# Side-chain swaps in a minibinder against a carboxypeptidase regulatory-like domain protein

The target is a carboxypeptidase regulatory-like domain-containing protein from Alphaproteobacteria, and the sequence used here may represent a single domain of it.

Target sequence: MSKADPAVRRQIEALIAVEIAAYPVGDRAGRMTVEAFKANLREPRPVTVNFSGGITQKCWSVTRGDGCYRVIYLPSAGYFSLCVESDFGPLDIGVHGDAIGCYASV

Its binding site consists mostly of strands and loops. Tyr69, Leu82, Val84, Phe88, Leu91, Ile93 and Val95 provide hydrophobic surface, while polar groups come from the segment Asn50 to Gly54 and the acidic Asp66, Glu85 and Asp87. The binder, a 94-residue miniprotein, faces this site with strands 3 and 4 and helix 2.

Starting binder: SPAEAFVREAREAIRRAVRRGEDQSIESGEGVRLVAKVKREGNKNKIVITVTKPNGRSVRYILPFSDGPNMSKLEEMALEMMLEMILEFLRRKN

Structure prediction before any mutation:
């Protein structure tokens, strides 16, 4: 684990905390979405993610995964990505945005 | 190329697995094999795709899909990324 990893982890956690705090929960659907997301949220952990064009990058997984999909944070871009699982690590499929939005896409 | 031809056949096999909800398999003249197994878990369905080279090396991908005859845009994006990965796998010597 690199010396910078704890700082990056804290940055990701801060982004997610801001997102949770701002998420609209005025109706039942919003509350259920936030609660489901929180239940699947995990400590950010390094993972190598596959991108189109044969590119791989170190990213950070933020959800436990459901056997099919996983949400990751891409430091180089500053956004979250919804990925599908594979034996070579997660595959970026072009669904980018904030963490809850990526999670709720499925 | 033979890898590109296999990927085109793989796309159609995976689409058949989604459309029919049934396992599919194909094999090329070079002995590359794809097996697409349909797994149903409540209202979450997935296809477990295994591609095996003649040398025994294999890779596995998961394609989520919803019930119905057509794939969603999200599922199509996932499939296309998986096919890129399969093509790269087939182009490697190992």
């Amino acid at each position: 684990m690199s010396k910078a990893d704890p700082a990056v982890r804290r940055q990701i956690e801060a982004l997610i905390a801001v997102e949770i705090a701002a998420y609209p929960v005025g109706d039942r659907a919003g509350r259920m979405t936030v609660e489901a997301f929180k239940a699947n949220l995990r400590e950010p952990r390094p993972v190598t993610v596959n991108f189109s064009g044969g590119i791989t990058q170190k990213c950070w997984s933020v959800t436990r995964g459901d056997g099919c999909y996983r949400v990751i944070y891409l430091p180089s871009a500053g956004y979250f990505s919804l990925c599908v699982e594979s034996d070579f690590g997660p595959l970026d499929i072009g669904v980018h945005g904030d963490a809850i939005g990526c999670y709720a896409s499925v | 190329s033979p890898a590109e031809a296999f990927v085109r056949e793989a796309r159609e096999a995976i689409r058949r697995a989604v459309r029919r909800g049934e396992d599919q398999s194909i094999e090329s003249g070079e002995g590359v094999r794809l097996v697409a197994k349909v797994k149903r878990e409540g209202n979450k369905n997935k296809i477990v795709i295994t591609v095996t080279k003649p040398n025994g090396r294999s890779v596995r991908y998961i394609l989520p899909f919803s019930d119905g005859p057509n794939m969603s845009k999200l599922e199509e994006m996932a499939l296309e990324m998986m096919l890129e990965m399969i093509l790269e796998f087939l182009r490697r010597k190992n």

Each mutant carries one swap in the binder and is compared with the reference, the best design up to that point. All structures and changes in binding described here are predictions, and none is a measurement.

## Glu84→Lys

Binder Glu84, in helix 2, rests against target Ser52 and hydrogen-bonds to both that residue and the backbone of Gly53. With lysine in its place, predicted affinity is lower, and the starting design remains the reference. The mutant cannot be placed reliably on the target, so its contacts are unknown. A plausible reason for the loss is that lysine cannot accept hydrogen bonds as a carboxylate does.

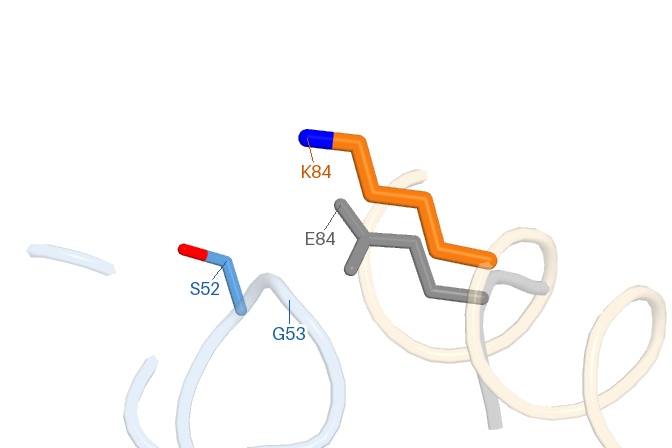
Binder Glu84→Lys, with the old side chain in gray, the new one in orange and target Ser52 and Gly53 in blue. Dashes in these pictures mark polar contacts in a single prediction; some don't hold up in repeat predictions, and the text doesn't count them.

## Met82→Ile

Met82, also in binder helix 2, lies against target Val84. Swapping it for isoleucine brings a large predicted gain, and this mutant becomes the reference. Ile82 only grazes target Leu91. Elsewhere, binder Tyr61 reaches target Phe88 and binder Met81 reaches target Ile93, although a contact with target Cys68 and a backbone hydrogen bond to Asp87 are lost. Since the new residue touches so little, its shorter side chain probably helps by letting its neighbours settle against the target.

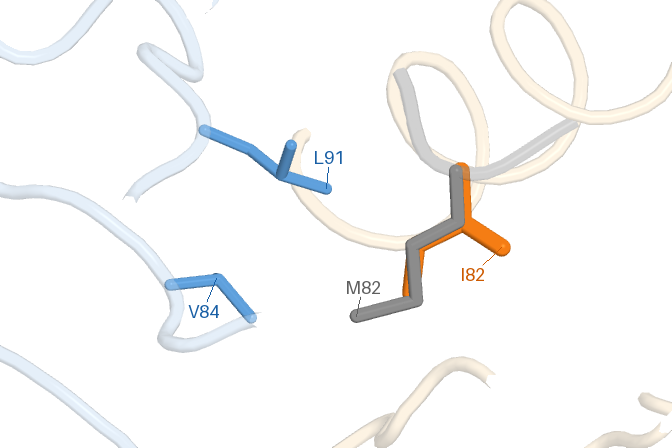
Binder Met82→Ile beside target Val84 and Leu91.

## Ile82→Leu

Binder Ile82, with its marginal contact to target Leu91, is exchanged for its isomer leucine. The swap is predicted to be tolerated, without advantage, so isoleucine stays. Leu82 touches the same residue just as lightly, and binder Ile62 and Pro64 gain contact with target Val84. The position of the branch appears to matter little here.

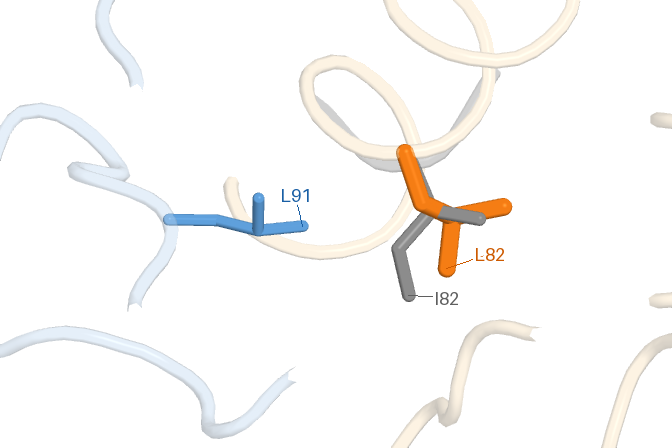
Binder Ile82→Leu beside target Leu91.

## Lys44→Arg

In the reference, Lys44 of binder strand 3 donates a hydrogen bond to the backbone of target Asp66. Arginine leaves computed binding about the same and is not kept. It preserves the bond and lies more fully against Asp66, while binder Leu74 picks up target Val95. The two long, positively charged side chains seem to do equivalent work.

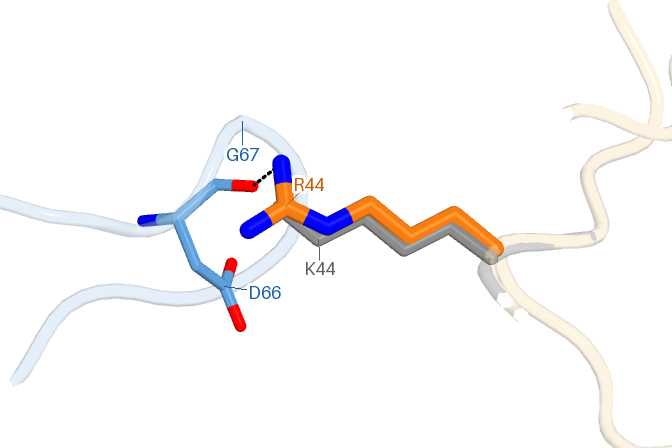
Binder Lys44→Arg with target Asp66 and Gly67.

## Leu74→Ile

Leu74 in binder helix 2 sits among target Tyr69, Leu82, Ile93, Ser105 and Val106. Isoleucine is predicted to strengthen binding and is carried forward. It trades target Ile93 for Val95 while retaining the other partners, and binder Lys44 comes to rest on target Asp66. The size of the side chain is unchanged, so the likely benefit is a shape better matched to this largely nonpolar patch.

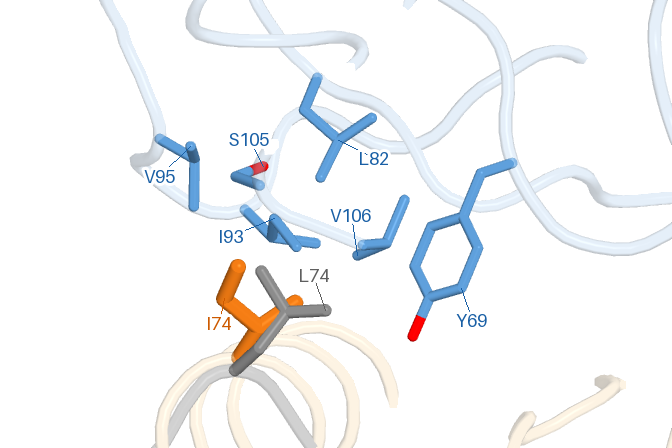
Binder Leu74→Ile among target Tyr69, Leu82, Ile93, Val95, Ser105 and Val106.

## Met81→His

From helix 2, binder Met81 spans target Asn50, Phe51 and Ser52 as well as Leu91 and Ile93. Computed binding goes down when histidine replaces it, and the reference stands. His81 retains only Leu91 and Ile93. Among other shifts, binder Glu84 no longer rests on target Ser52 and binder Tyr61 leaves target Leu91, though contacts form with target Gly54, Val84 and Asp87. A short, rigid ring apparently cannot bridge the two target segments as flexible methionine does.

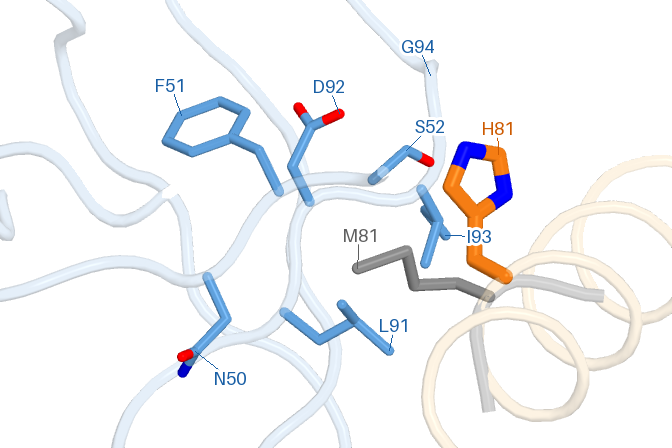
Binder Met81→His with target Asn50, Phe51, Ser52, Leu91, Asp92, Ile93 and Gly94.

## Ala78→Ile

Binder Ala78 presents a methyl group from helix 2 to target Ile93. Enlarging it to isoleucine is predicted to be severely damaging, and alanine is retained. Ile78 itself touches more of the target, adding Tyr69 and Val84, but binder Ile74 loses target Tyr69 and binder Tyr61 loses target Ser86 and Leu91. The extra bulk probably acts as a wedge, making its own contacts at the expense of the surrounding fit.

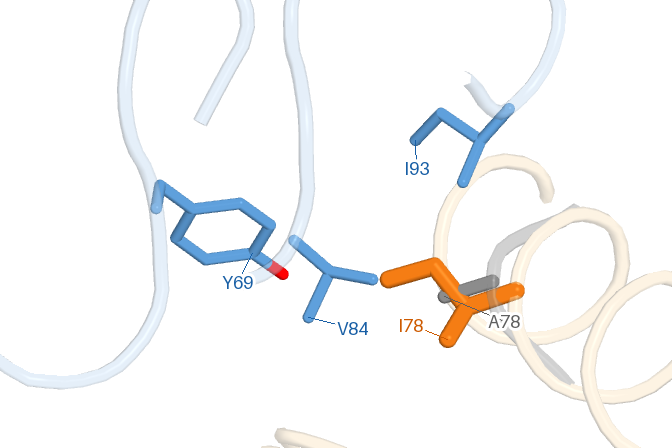
Binder Ala78→Ile against target Tyr69, Val84 and Ile93.

## Met81→Arg

Arginine is next placed at binder Met81, which links the target's Asn50 to Ser52 segment with Leu91 and Ile93. The result is a predicted loss, so methionine remains. Arg81 hydrogen-bonds to the backbones of target Phe51 and Asp92 and still touches Ser52 and Ile93, but no longer lies against Asn50 or Leu91. In this background, the new bonds may fail to repay the lost packing and the cost of drawing a charge out of water.

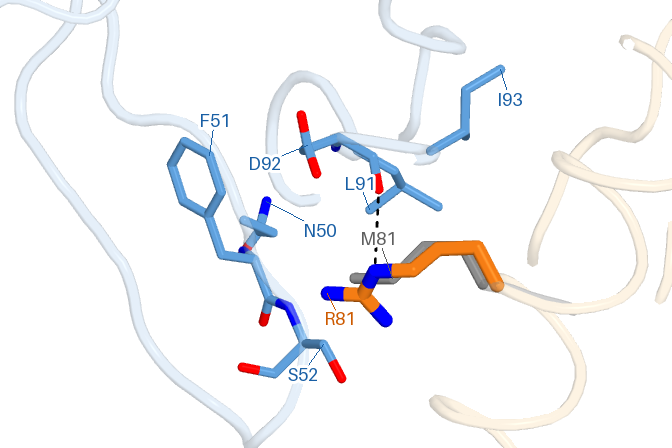
Binder Met81→Arg with target Asn50, Phe51, Ser52, Leu91, Asp92 and Ile93.

## Met77→Leu

Met77 of binder helix 2 runs along target Ile93, Gly94 and Val95. Predicted affinity is essentially unchanged with leucine, which is not adopted. The shorter side chain reaches only Ile93, suggesting that methionine's contacts with Gly94 and Val95 contribute little.

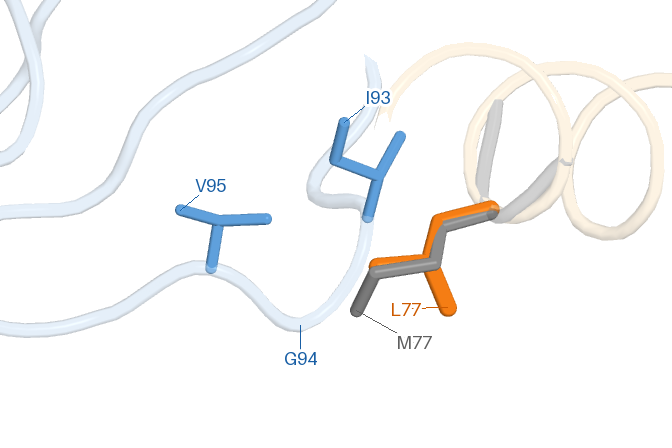
Binder Met77→Leu alongside target Ile93, Gly94 and Val95.

## Tyr61→Phe

Tyr61, on binder strand 4, lays its ring against target Ser86, Phe88 and Leu91. The swap to phenylalanine, which removes only the hydroxyl, is predicted to be advantageous and gives the new reference. The ring keeps the same partners, while neighbouring binder Arg60 gains backbone hydrogen bonds and close contact with target Asp87. Binder Ile74 and Met77 give up target Leu82 and Ile93, respectively. A wholly nonpolar ring may sit more easily here, allowing the strand to pair more closely with the target.

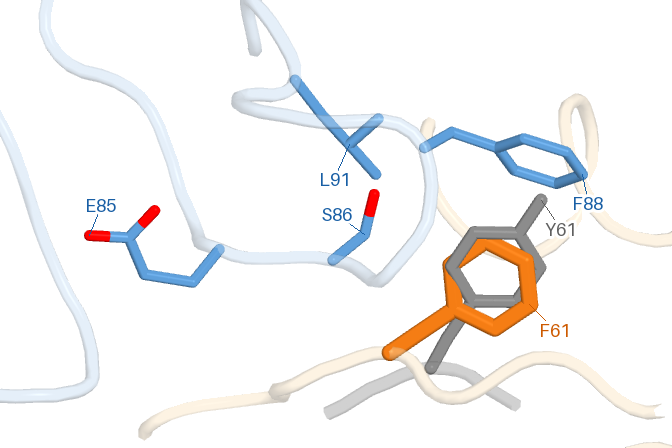
Binder Tyr61→Phe with target Glu85, Ser86, Phe88 and Leu91.

## Pro64→Ile

Further along strand 4, binder Pro64 nestles against target Cys68, Tyr69 and Val84. Computed binding goes down sharply with isoleucine, and proline is kept. Ile64 holds on to Cys68 alone, and the backbone hydrogen bond between binder Ile62 and target Glu85 disappears, along with some packing by binder Lys46 and Arg60. Proline's compact ring probably both fits this surface and holds the strand in a shape suited to backbone pairing.

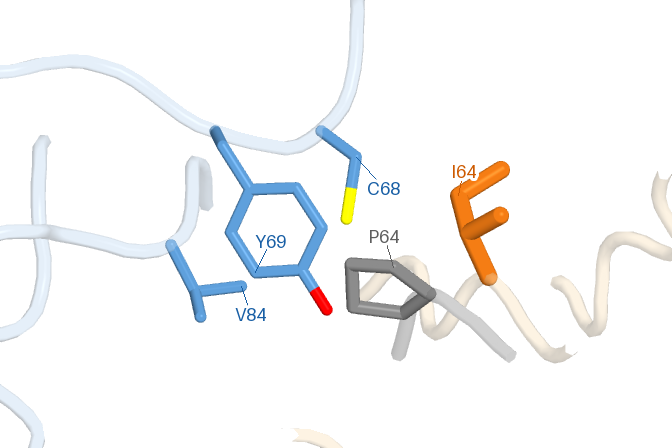
Binder Pro64→Ile against target Cys68, Tyr69 and Val84.

## Lys44→His

Binder Lys44 makes only glancing contact with target Asp66 in the current reference. Histidine is predicted to be neutral, and the reference is unchanged. His44 rests on Asp66 to no evident benefit. As lysine, arginine and histidine fare alike, this position seems to bear little of the interaction.

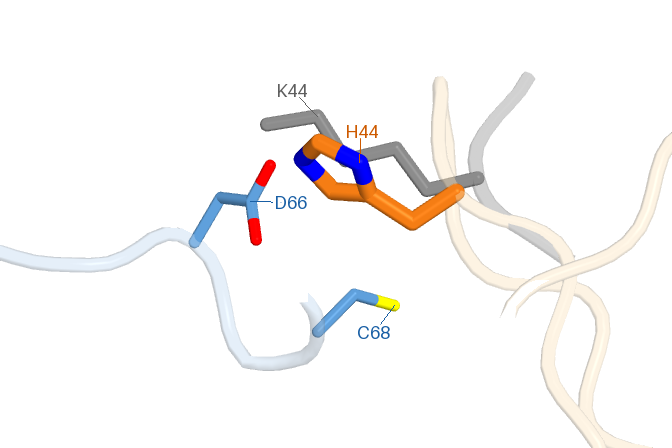
Binder Lys44→His near target Asp66 and Cys68.

## Val59→Ala

Val59 of binder strand 4 touches target Phe88. Trimming it to alanine produces neither a predicted gain nor a loss, and valine stays. Ala59 still reaches Phe88, although binder Phe61 slips off target Leu91. A single methyl group appears sufficient at this position.

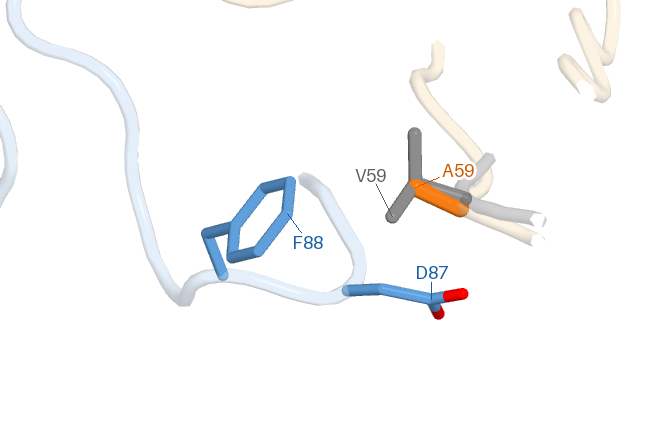
Binder Val59→Ala near target Asp87 and Phe88.

## Arg60→Leu

Binder Arg60 engages target Asp87 through a salt bridge, close packing and backbone hydrogen bonds. Leucine is predicted to be tolerated but does not displace the reference. The salt bridge and packing vanish, whereas the backbone bonds persist. This suggests that the useful part of the interaction belongs to the binder's main chain, with the ion pair adding little.

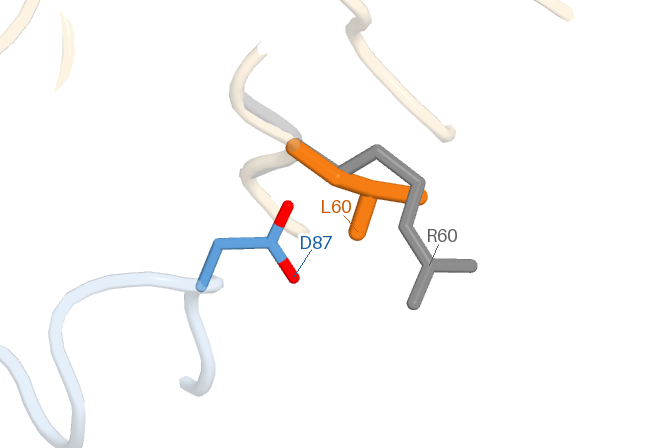
Binder Arg60→Leu beside target Asp87.

## Met81→Arg in the Phe61 background

The arginine swap recurs in a reference that now carries Phe61, with binder Met81 still touching target Asn50, Phe51, Ser52, Leu91 and Ile93. This time predicted affinity is about level, and methionine is retained. Arg81 again loses Leu91, but hydrogen-bonds to the backbone of target Asn50 in addition to those of Phe51 and Asp92. Fuller bonding of the charged group may explain why it breaks even, although the contacts do not show how Phe61 would bring that about.

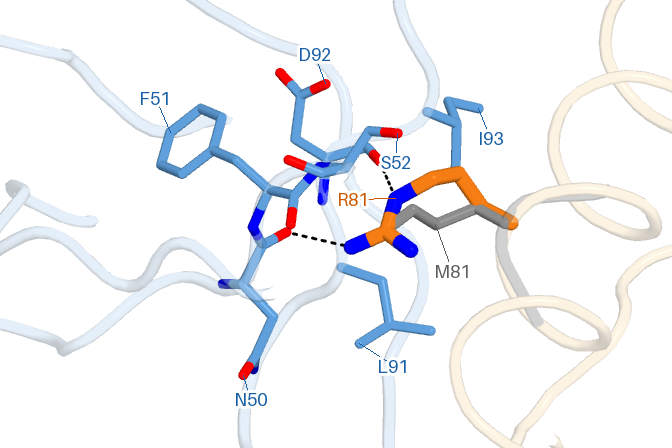
Binder Met81→Arg among target Asn50, Phe51, Ser52, Leu91, Asp92 and Ile93.

## Ile82→Phe

Binder Ile82, which just brushes target Leu91, is replaced by phenylalanine. The swap is predicted to weaken binding greatly and is discarded. Phe82 presses on target Val84 and Leu91, while binder Ile62 loses its backbone bond to target Glu85 and binder Arg60 loses its packing and salt bridge with target Asp87. Both side chains that reach Val84 from here, methionine and phenylalanine, fare far worse than isoleucine. Extra reach therefore seems to prop the surfaces apart.

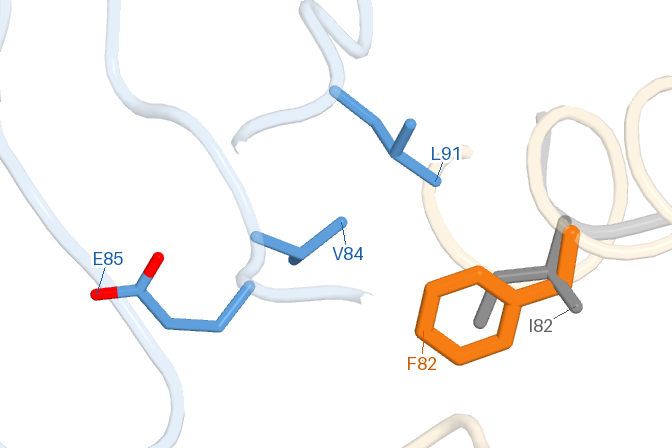
Binder Ile82→Phe with target Val84, Glu85 and Leu91.

## Ala78→Thr

Binder Ala78 now contacts both Val84 and Ile93 of the target. Predicted affinity is lower with threonine, so alanine stays. Thr78 has the same partners, but binder Ile62 loses its contact and backbone bond with target Glu85, and binder Arg60 no longer lies against target Asp87. As with isoleucine, a branched side chain probably needs more room than is available, and the hydroxyl may also be poorly suited to these nonpolar neighbours.

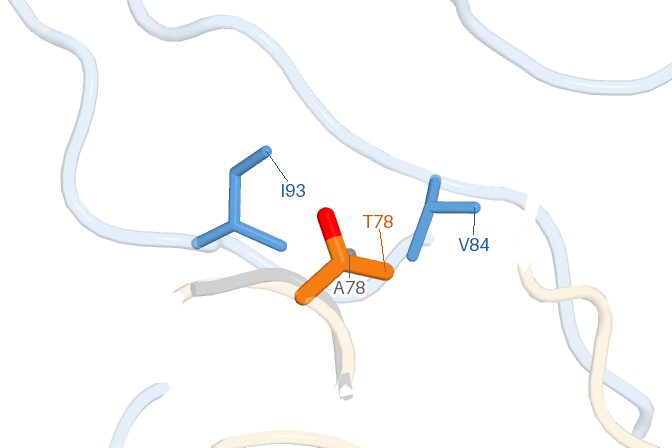
Binder Ala78→Thr against target Val84 and Ile93.

## Glu88→Asn

Glu88 in binder helix 2 accepts a hydrogen bond from the backbone of target Gly54. Computed binding holds steady with asparagine, which is not carried forward. The shorter Asn88 loses the bond and scarcely reaches Gly54, so this interaction appears dispensable, perhaps because water can replace it.

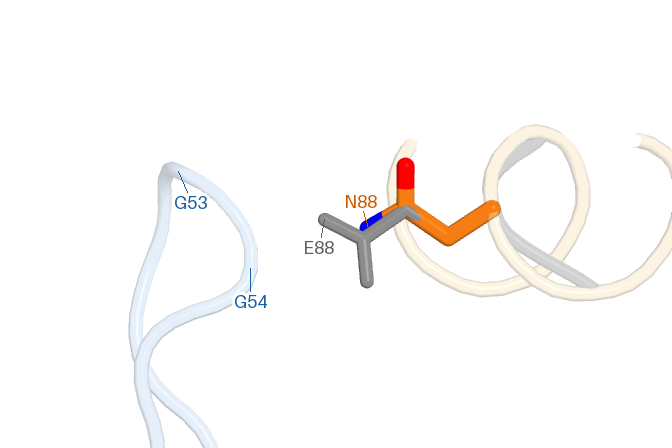
Binder Glu88→Asn near target Gly53 and Gly54.

## The design with Tyr61→Phe, Leu74→Ile and Met82→Ile

The best design of the series combines these three swaps. Its predicted affinity is far higher than that of the start, and its interface is modelled with confidence.

Final binder: SPAEAFVREAREAIRRAVRRGEDQSIESGEGVRLVAKVKREGNKNKIVITVTKPNGRSVRFILPFSDGPNMSKIEEMALEMILEMILEFLRRKN

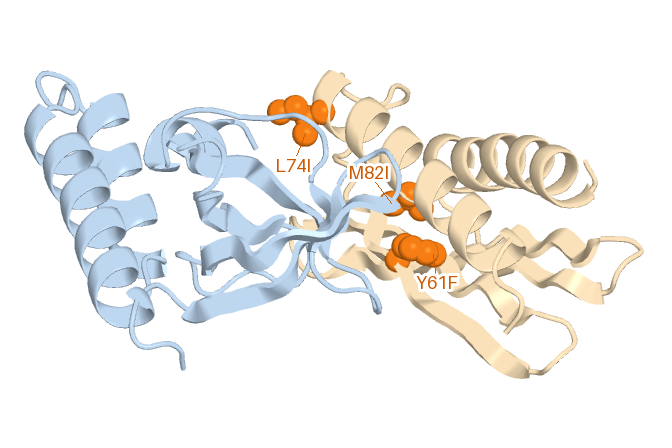
The whole final complex, with the target in pale blue, the binder in pale orange and the side chains that differ from the start as orange spheres.

## What the target asks of a binder

The predictions favor a closely fitted hydrophobic face on binder helix 2. Isoleucine is preferred to leucine at position 74, against target Val95, Ser105 and Val106. Position 78 is best left as alanine over target Val84 and Ile93, and position 82 suits isoleucine or leucine. Position 81 calls for a long, flexible side chain that bridges target Phe51 and Ile93, where methionine serves well and arginine at best matches it. Binder Glu84 is favored over lysine beside target Ser52 and Gly53, though the structural reason is uncertain.

On binder strand 4, the predictions favor phenylalanine at 61 against target Phe88 and Leu91, proline at 64 against target Cys68, Tyr69 and Val84, and backbone pairing from positions 60 and 62 to target Asp87 and Glu85. The side chains at binder positions 44, 59, 60, 77 and 88 tolerate the swaps tested. The changes to avoid are added bulk at 78 or 82, histidine at 81, charge reversal at 84 and replacement of Pro64 by a branched residue such as isoleucine. Against this target, predicted binding benefits most from side chains that let helix and strand seat together, even when those side chains touch little themselves.